Biochemist: What surface does the nanobody cover on its target, the bacterial ferredoxin-type protein NapF?

Target: MPNSGSSPFRPPWSVPEIDFIDLCDGCGHCITACPDKLIVVGRGKLPRMDFSRGGCDFCMACVSACKTGALVEAVQSDQLPWKIKALIQPGCLSLQAVICRSCGEVCDERAIRFTPEPGGVARPSLSTDSCTGCGACFSVCPIQAVTLSSTNEPRNQAA

Starting nanobody: EVQLVESGGGLVQTGGSLRLSCTASGSSISLYNMGWYRQVPGTQYELVAGISRKGSIWYEDSVKGRFTISRDNAKNTLYLQMNSLKPEDTGMYYCAGFYYRTLRRSWGQGTQVTVSS

Structural biologist: Mostly loops, plus a little helix. Target W13, F58, M60, V75 and P81 offer nonpolar surface, while D57, E73, D108 and E109 supply negative charge. Numbering is sequential along each chain, with no antibody scheme. All the structures and binding changes here are a model's predictions, not observations.

Biochemist: Each trial is compared with the best design so far, the reference. Rate W58Y, in the binder's CDR2, as positive, negative or null for affinity.

Structural biologist: Strongly negative, the prediction says. The tryptophan lies against target M60, A61 and S64 and hydrogen-bonds to the backbone of C59. With tyrosine, the complex cannot be modelled reliably. A smaller ring with a polar tip may fit this patch poorly.

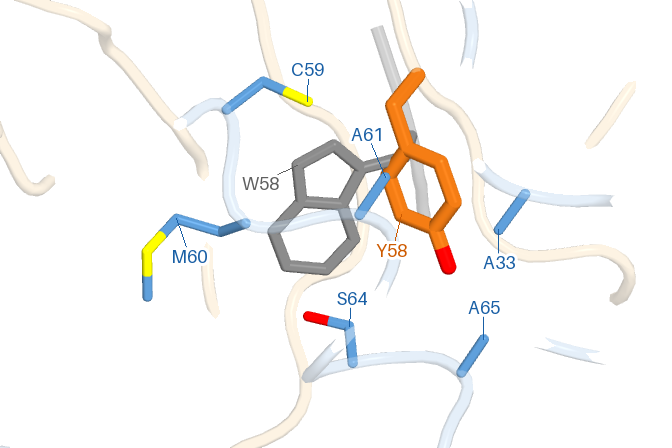
Binder W58Y near target C59, M60, A61 and S64, with the old side chain gray, the new one orange and target residues blue. Dashes in these pictures mark polar contacts in a single prediction; the text follows the consensus of the predictions, so the two can differ.

Biochemist: Does K54H+L103M retain, exceed or fall short of the reference's binding?

Structural biologist: It is predicted to fall short. Binder K54, in CDR2, rests against target D57, and L103, in CDR3, against target F58, P81 and T132. The variant's placement is uncertain. Losing a positive charge near an acid could hurt, as could trading a branched side chain for a flexible one, but the effects can't be separated.

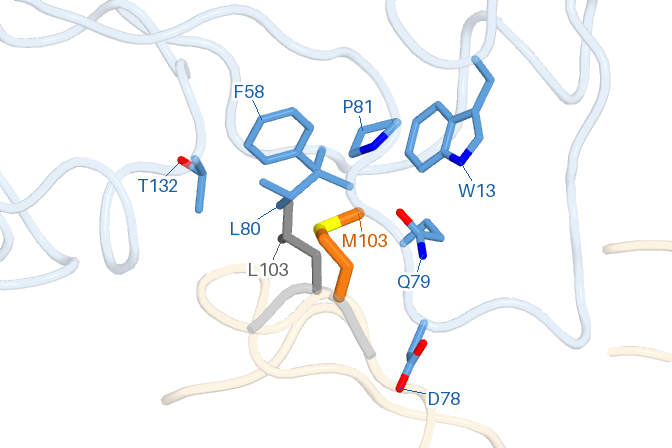
Binder L103M near target F58, P81 and T132.

Biochemist: So if I introduce W58F+F98R, does binding go down?

Structural biologist: No, predicted binding goes up, and this becomes the reference. Binder F58 keeps the contacts with target M60, A61 and S64, though the hydrogen bond to C59 goes, as does the one from binder S52 to target D57. In CDR3, R98 gives up target M60, stays against W13 and adds a salt bridge to E73. Arginine can lie along a ring while reaching an acid, which may help, but the credit belongs to the pair.

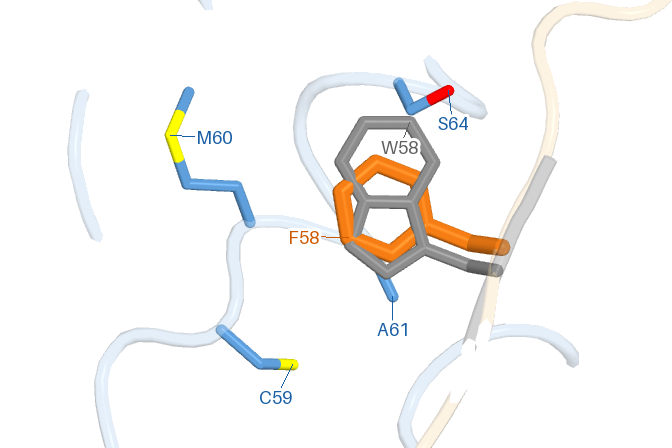
Binder W58F beside target C59, M60, A61 and S64.

Biochemist: True or false: N33K+F58L changes binding very little.

Structural biologist: False; predicted binding deteriorates sharply, and no dependable arrangement emerges. Binder N33, in CDR1, hydrogen-bonds to the backbone of target D57 and touches C59, a close fit for which lysine may be too long. Leucine also removes the flat ring facing target M60, A61 and S64. Either could be responsible.

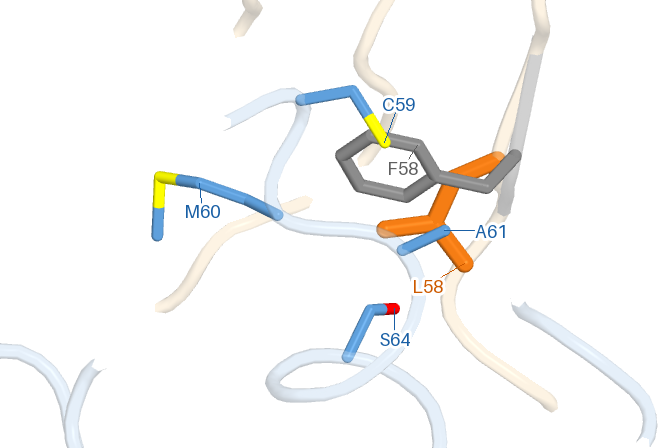
Binder F58L near target C59, M60, A61 and S64, with the variant laid onto the earlier design's pose.

Biochemist: Suppose someone swaps in L103K. Is that an upgrade?

Structural biologist: No, a large predicted downgrade. The lysine forms a salt bridge with target E109 but abandons the leucine's contacts with target F58, P81 and T132. An exposed ion pair apparently can't repay the loss of that nonpolar packing.

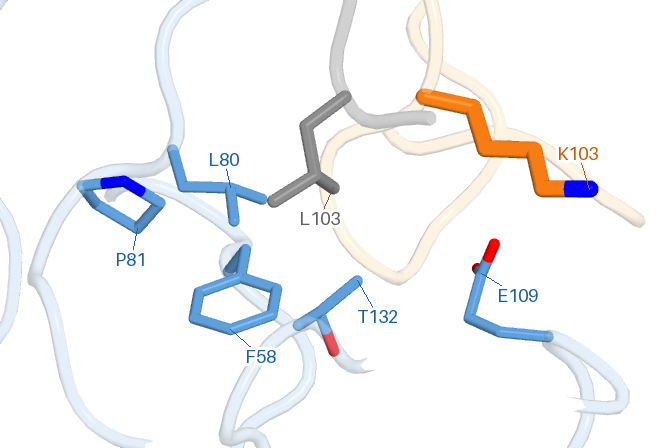
Binder L103K among target F58, P81, E109 and T132.

Biochemist: How would you rate S52L, in CDR2, for affinity?

Structural biologist: Very negative, most likely. Like the serine, leucine touches target C59, and it adds P35, while binder L103 gains target W13. But binder S56 loses target P35, and binder F58 loses target M60. The extra bulk seems to displace its neighbours.

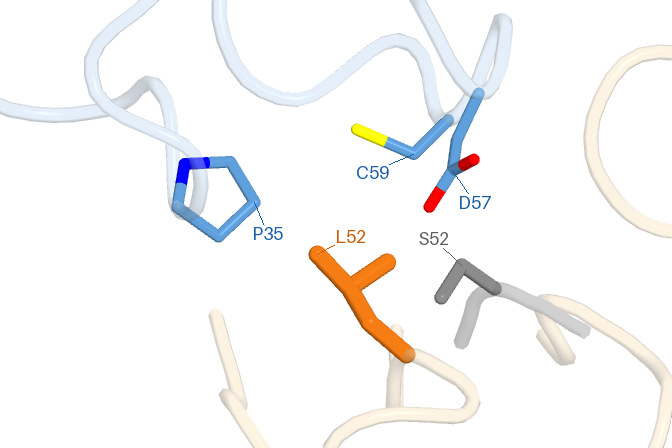
Binder S52L beside target P35, D57 and C59.

Biochemist: Determine whether N33S keeps up with the reference.

Structural biologist: It falls far short in the prediction, with no trustworthy binding geometry. Serine can form hydrogen bonds, but it may be too short to reach the backbone of target D57 and lie against C59 as asparagine does.

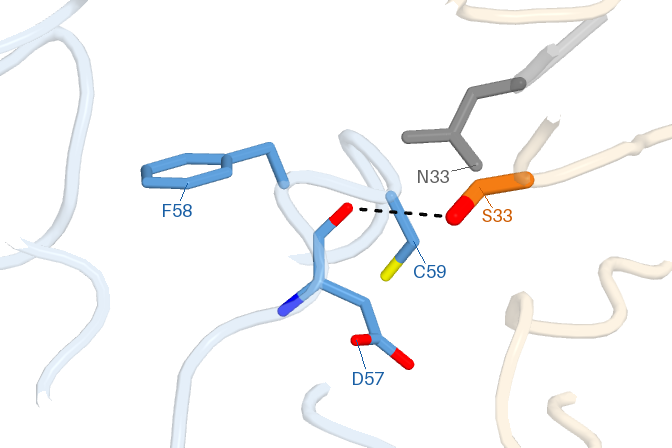
Binder N33S near target D57, F58 and C59.

Biochemist: If I put F58Y into the binder, does binding drop?

Structural biologist: Yes, the model has it dropping steeply. Tyrosine hydrogen-bonds to the backbone of target C59 and touches C59, M60 and A61, but loses S64, while binder S52 loses target C59. Tryptophan makes a bond to that backbone while keeping S64, so I suspect that accommodating the hydroxyl shifts the ring unfavorably.

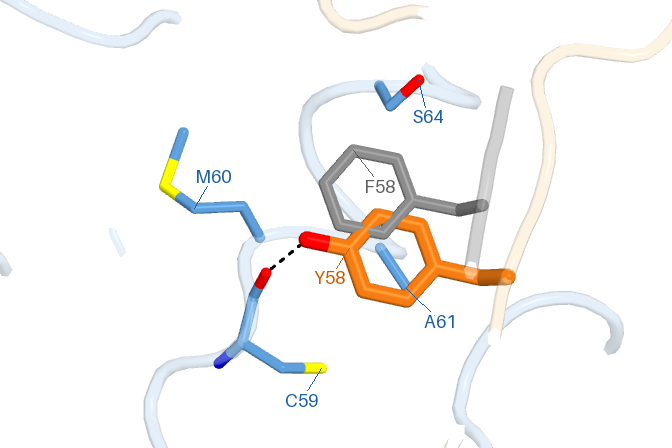
Binder F58Y against target C59, M60, A61 and S64.

Biochemist: True or false: F58Y+R105Y leaves binding about the same.

Structural biologist: False; it is computed to be much weaker, and the pose is unresolved. Binder R105, in CDR3, forms a salt bridge with target E73 and a hydrogen bond to the backbone of V75. Tyrosine lacks the charge for that bridge, but F58Y is already damaging alone, so the share due to R105Y is unknown.

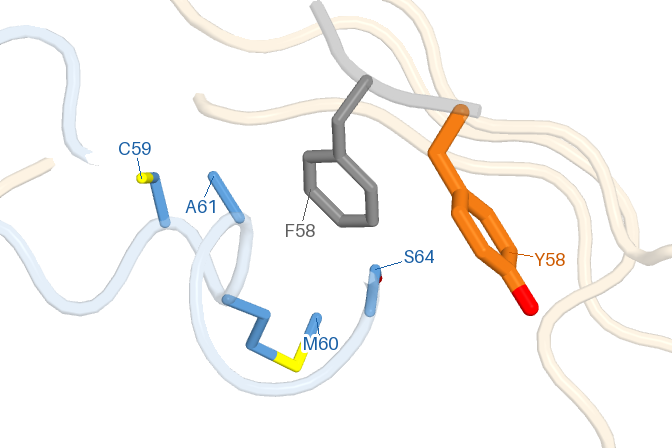
Binder F58Y near target C59, M60, A61 and S64.

Biochemist: Would R53T+S56G, both in CDR2, be an upgrade?

Structural biologist: No, a downgrade is expected. Binder R53 has no persistent contact in this reference, and threonine only grazes target D57. Glycine loses the serine's contact with target P35, although binder L103 gains target W13. The lost contact, a looser loop or less positive charge could each contribute.

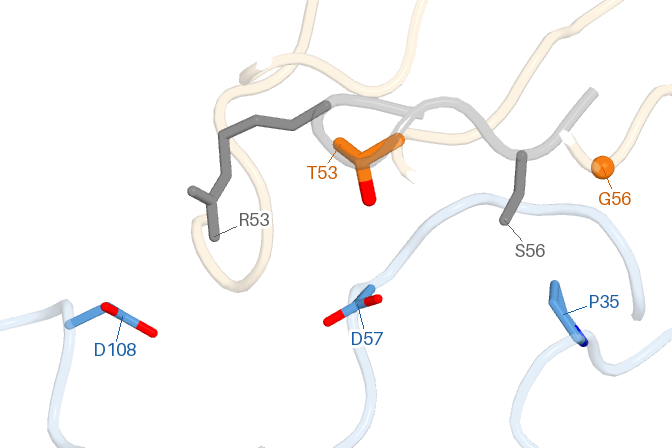
Binder R53T+S56G near target P35, D57 and D108.

Biochemist: Rate R105V for affinity: positive, negative or null?

Structural biologist: Heavily negative, by prediction, and the nanobody finds no convincing placement. Valine's short, nonpolar side chain can neither pair with target E73 nor donate a hydrogen bond to the V75 backbone. As a lone replacement, it suggests that the arginine matters in its own right.

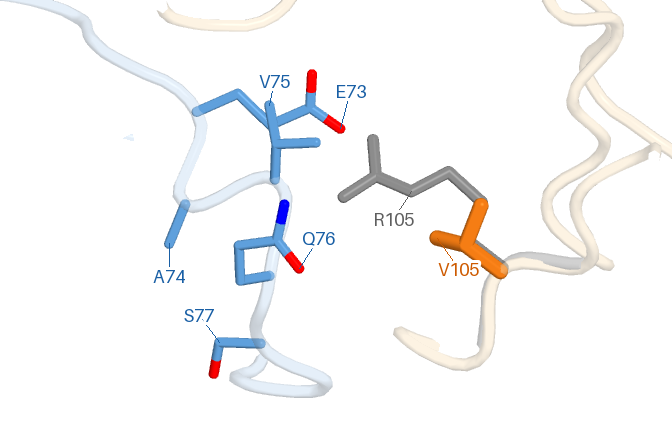
Binder R105V near target E73 and V75, with the variant laid onto the earlier design's pose.

Biochemist: Does S56T match the reference's binding, exceed it or fall short?

Structural biologist: It exceeds it by a wide predicted margin and becomes the reference. Threonine touches target P35 just as serine does, and elsewhere binder R101 comes against target R110. The added methyl may fit the proline ring more snugly or steady CDR2, though the contacts alone don't explain so large a gain.

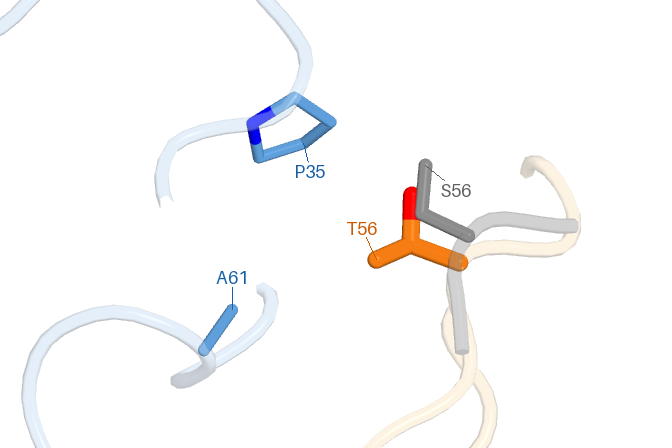
Binder S56T near target P35 and A61.

Biochemist: So if I make R98K, does binding go down?

Structural biologist: Yes, a long way in the model. Lysine loses both target W13 and the salt bridge to E73, and instead hydrogen-bonds to the backbone of target F58. Binder N33 loses its own bond to that backbone, and binder R53 a salt bridge to target D108. Other shifts, including a new bridge from binder K54 to target D36, don't compensate. Charge alone seems insufficient; arginine's reach and flat end probably count.

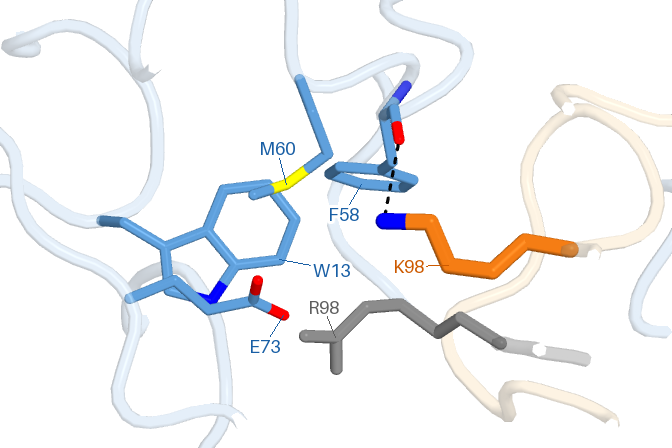
Binder R98K among target W13, F58, M60 and E73.

Biochemist: True or false: F58Y+R105D makes little difference to binding.

Structural biologist: False; predicted binding is far poorer, with no reliable docking. Aspartate would put a negative charge where arginine pairs with target E73, and tyrosine again alters the ring facing target C59, M60, A61 and S64. Both are plausible causes, and this trial can't apportion them.

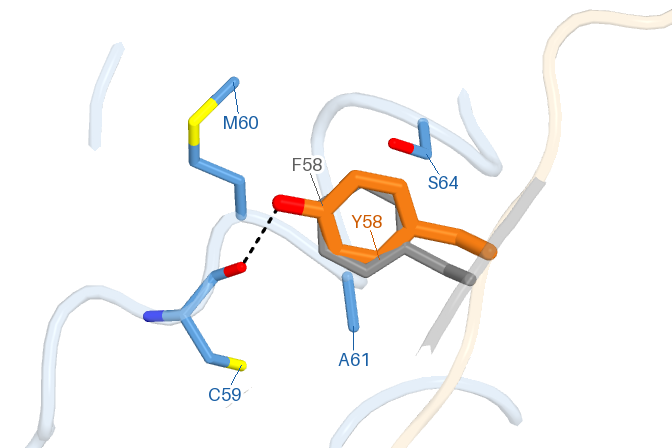
Binder F58Y in the region of target C59, M60, A61 and S64.

Biochemist: Suppose someone swaps in Y99D, in CDR3. Does that upgrade binding?

Structural biologist: Yes, a predicted upgrade, and it is carried forward as the reference. Neither side chain makes lasting contact with the target, so the effect looks indirect. Binder N33 gains target C59, and framework Y37 and Y45 gain target V75 and Q76, respectively. Binder R53 loses its bridge to target D108, but binder R101 moves away from the like-charged target R110. The loop may be settling into a better position.

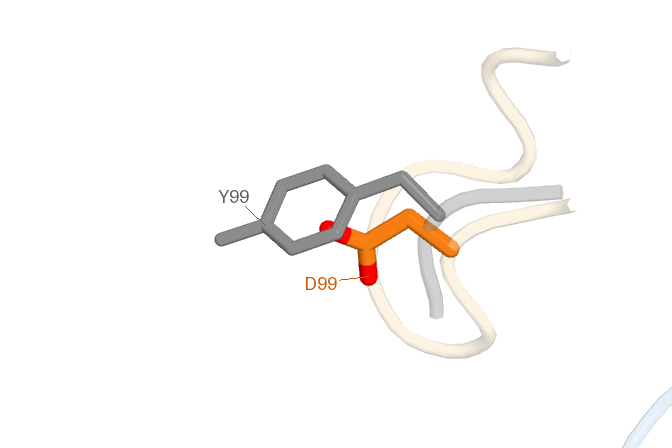
Binder Y99D, with no target residue close enough to be drawn.

Biochemist: And how do you rate S52R+L103V for affinity?

Structural biologist: Negative, most likely, so the reference stands. Binder S52 only brushes target C59, whereas arginine touches P35 and C59 and forms salt bridges with D36 and D57. Valine keeps the leucine's partners and adds target W13 and L80. Despite these and other gains, binder N33 loses its bond to the target F58 backbone, binder Y45 loses target Q76, and binder R53 its packing against target D57. Bulk at 52 may again disturb the fit, but the valine could also be responsible.

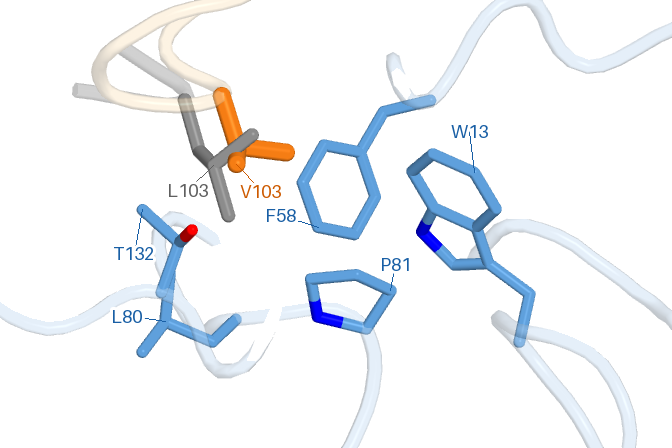
Binder L103V among target W13, F58, L80, P81 and T132.

Biochemist: Which design comes out best overall?

Structural biologist: The one carrying S56T+W58F+F98R+Y99D. It is predicted to bind far better than the starting nanobody, and its interface is modelled with confidence.

Final nanobody: EVQLVESGGGLVQTGGSLRLSCTASGSSISLYNMGWYRQVPGTQYELVAGISRKGTIFYEDSVKGRFTISRDNAKNTLYLQMNSLKPEDTGMYYCAGRDYRTLRRSWGQGTQVTVSS

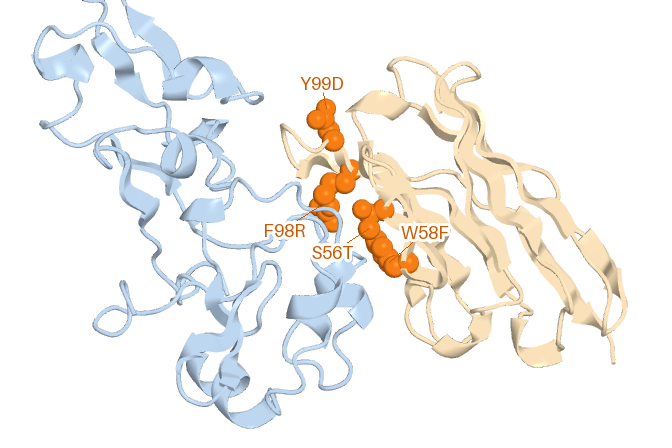
The whole final complex, with the target pale blue, the binder pale orange and the side chains that differ from the start as orange spheres.

Biochemist: What does this target want from a binder?

Structural biologist: The predictions favor arginines at binder 98 and 105, both paired with target E73, with R98 also against W13. They favor nonpolar packing from leucine at 103, against target F58, P81 and T132, and from phenylalanine at 58, against target C59, M60, A61 and S64, although its advantage over tryptophan is never isolated. Binder 33 suits asparagine, bonded to the target backbone at D57 and F58; 56 suits threonine, against target P35; and 52 seems best kept small. Aspartate is preferred to tyrosine at 99, outside the direct contacts.

Around that core, binder Y37, Y45 and W107 cover target V75, and Y100 and R101 meet target D108. Binder R53 pairs with target D57, and binder D61 with target K67.

The predictions disfavor tyrosine at binder 58, lysine at 98 or 103, serine at 33, valine at 105 and leucine at 52. On this surface, a new salt bridge or hydrogen bond is no assurance of better predicted binding when it costs existing contacts.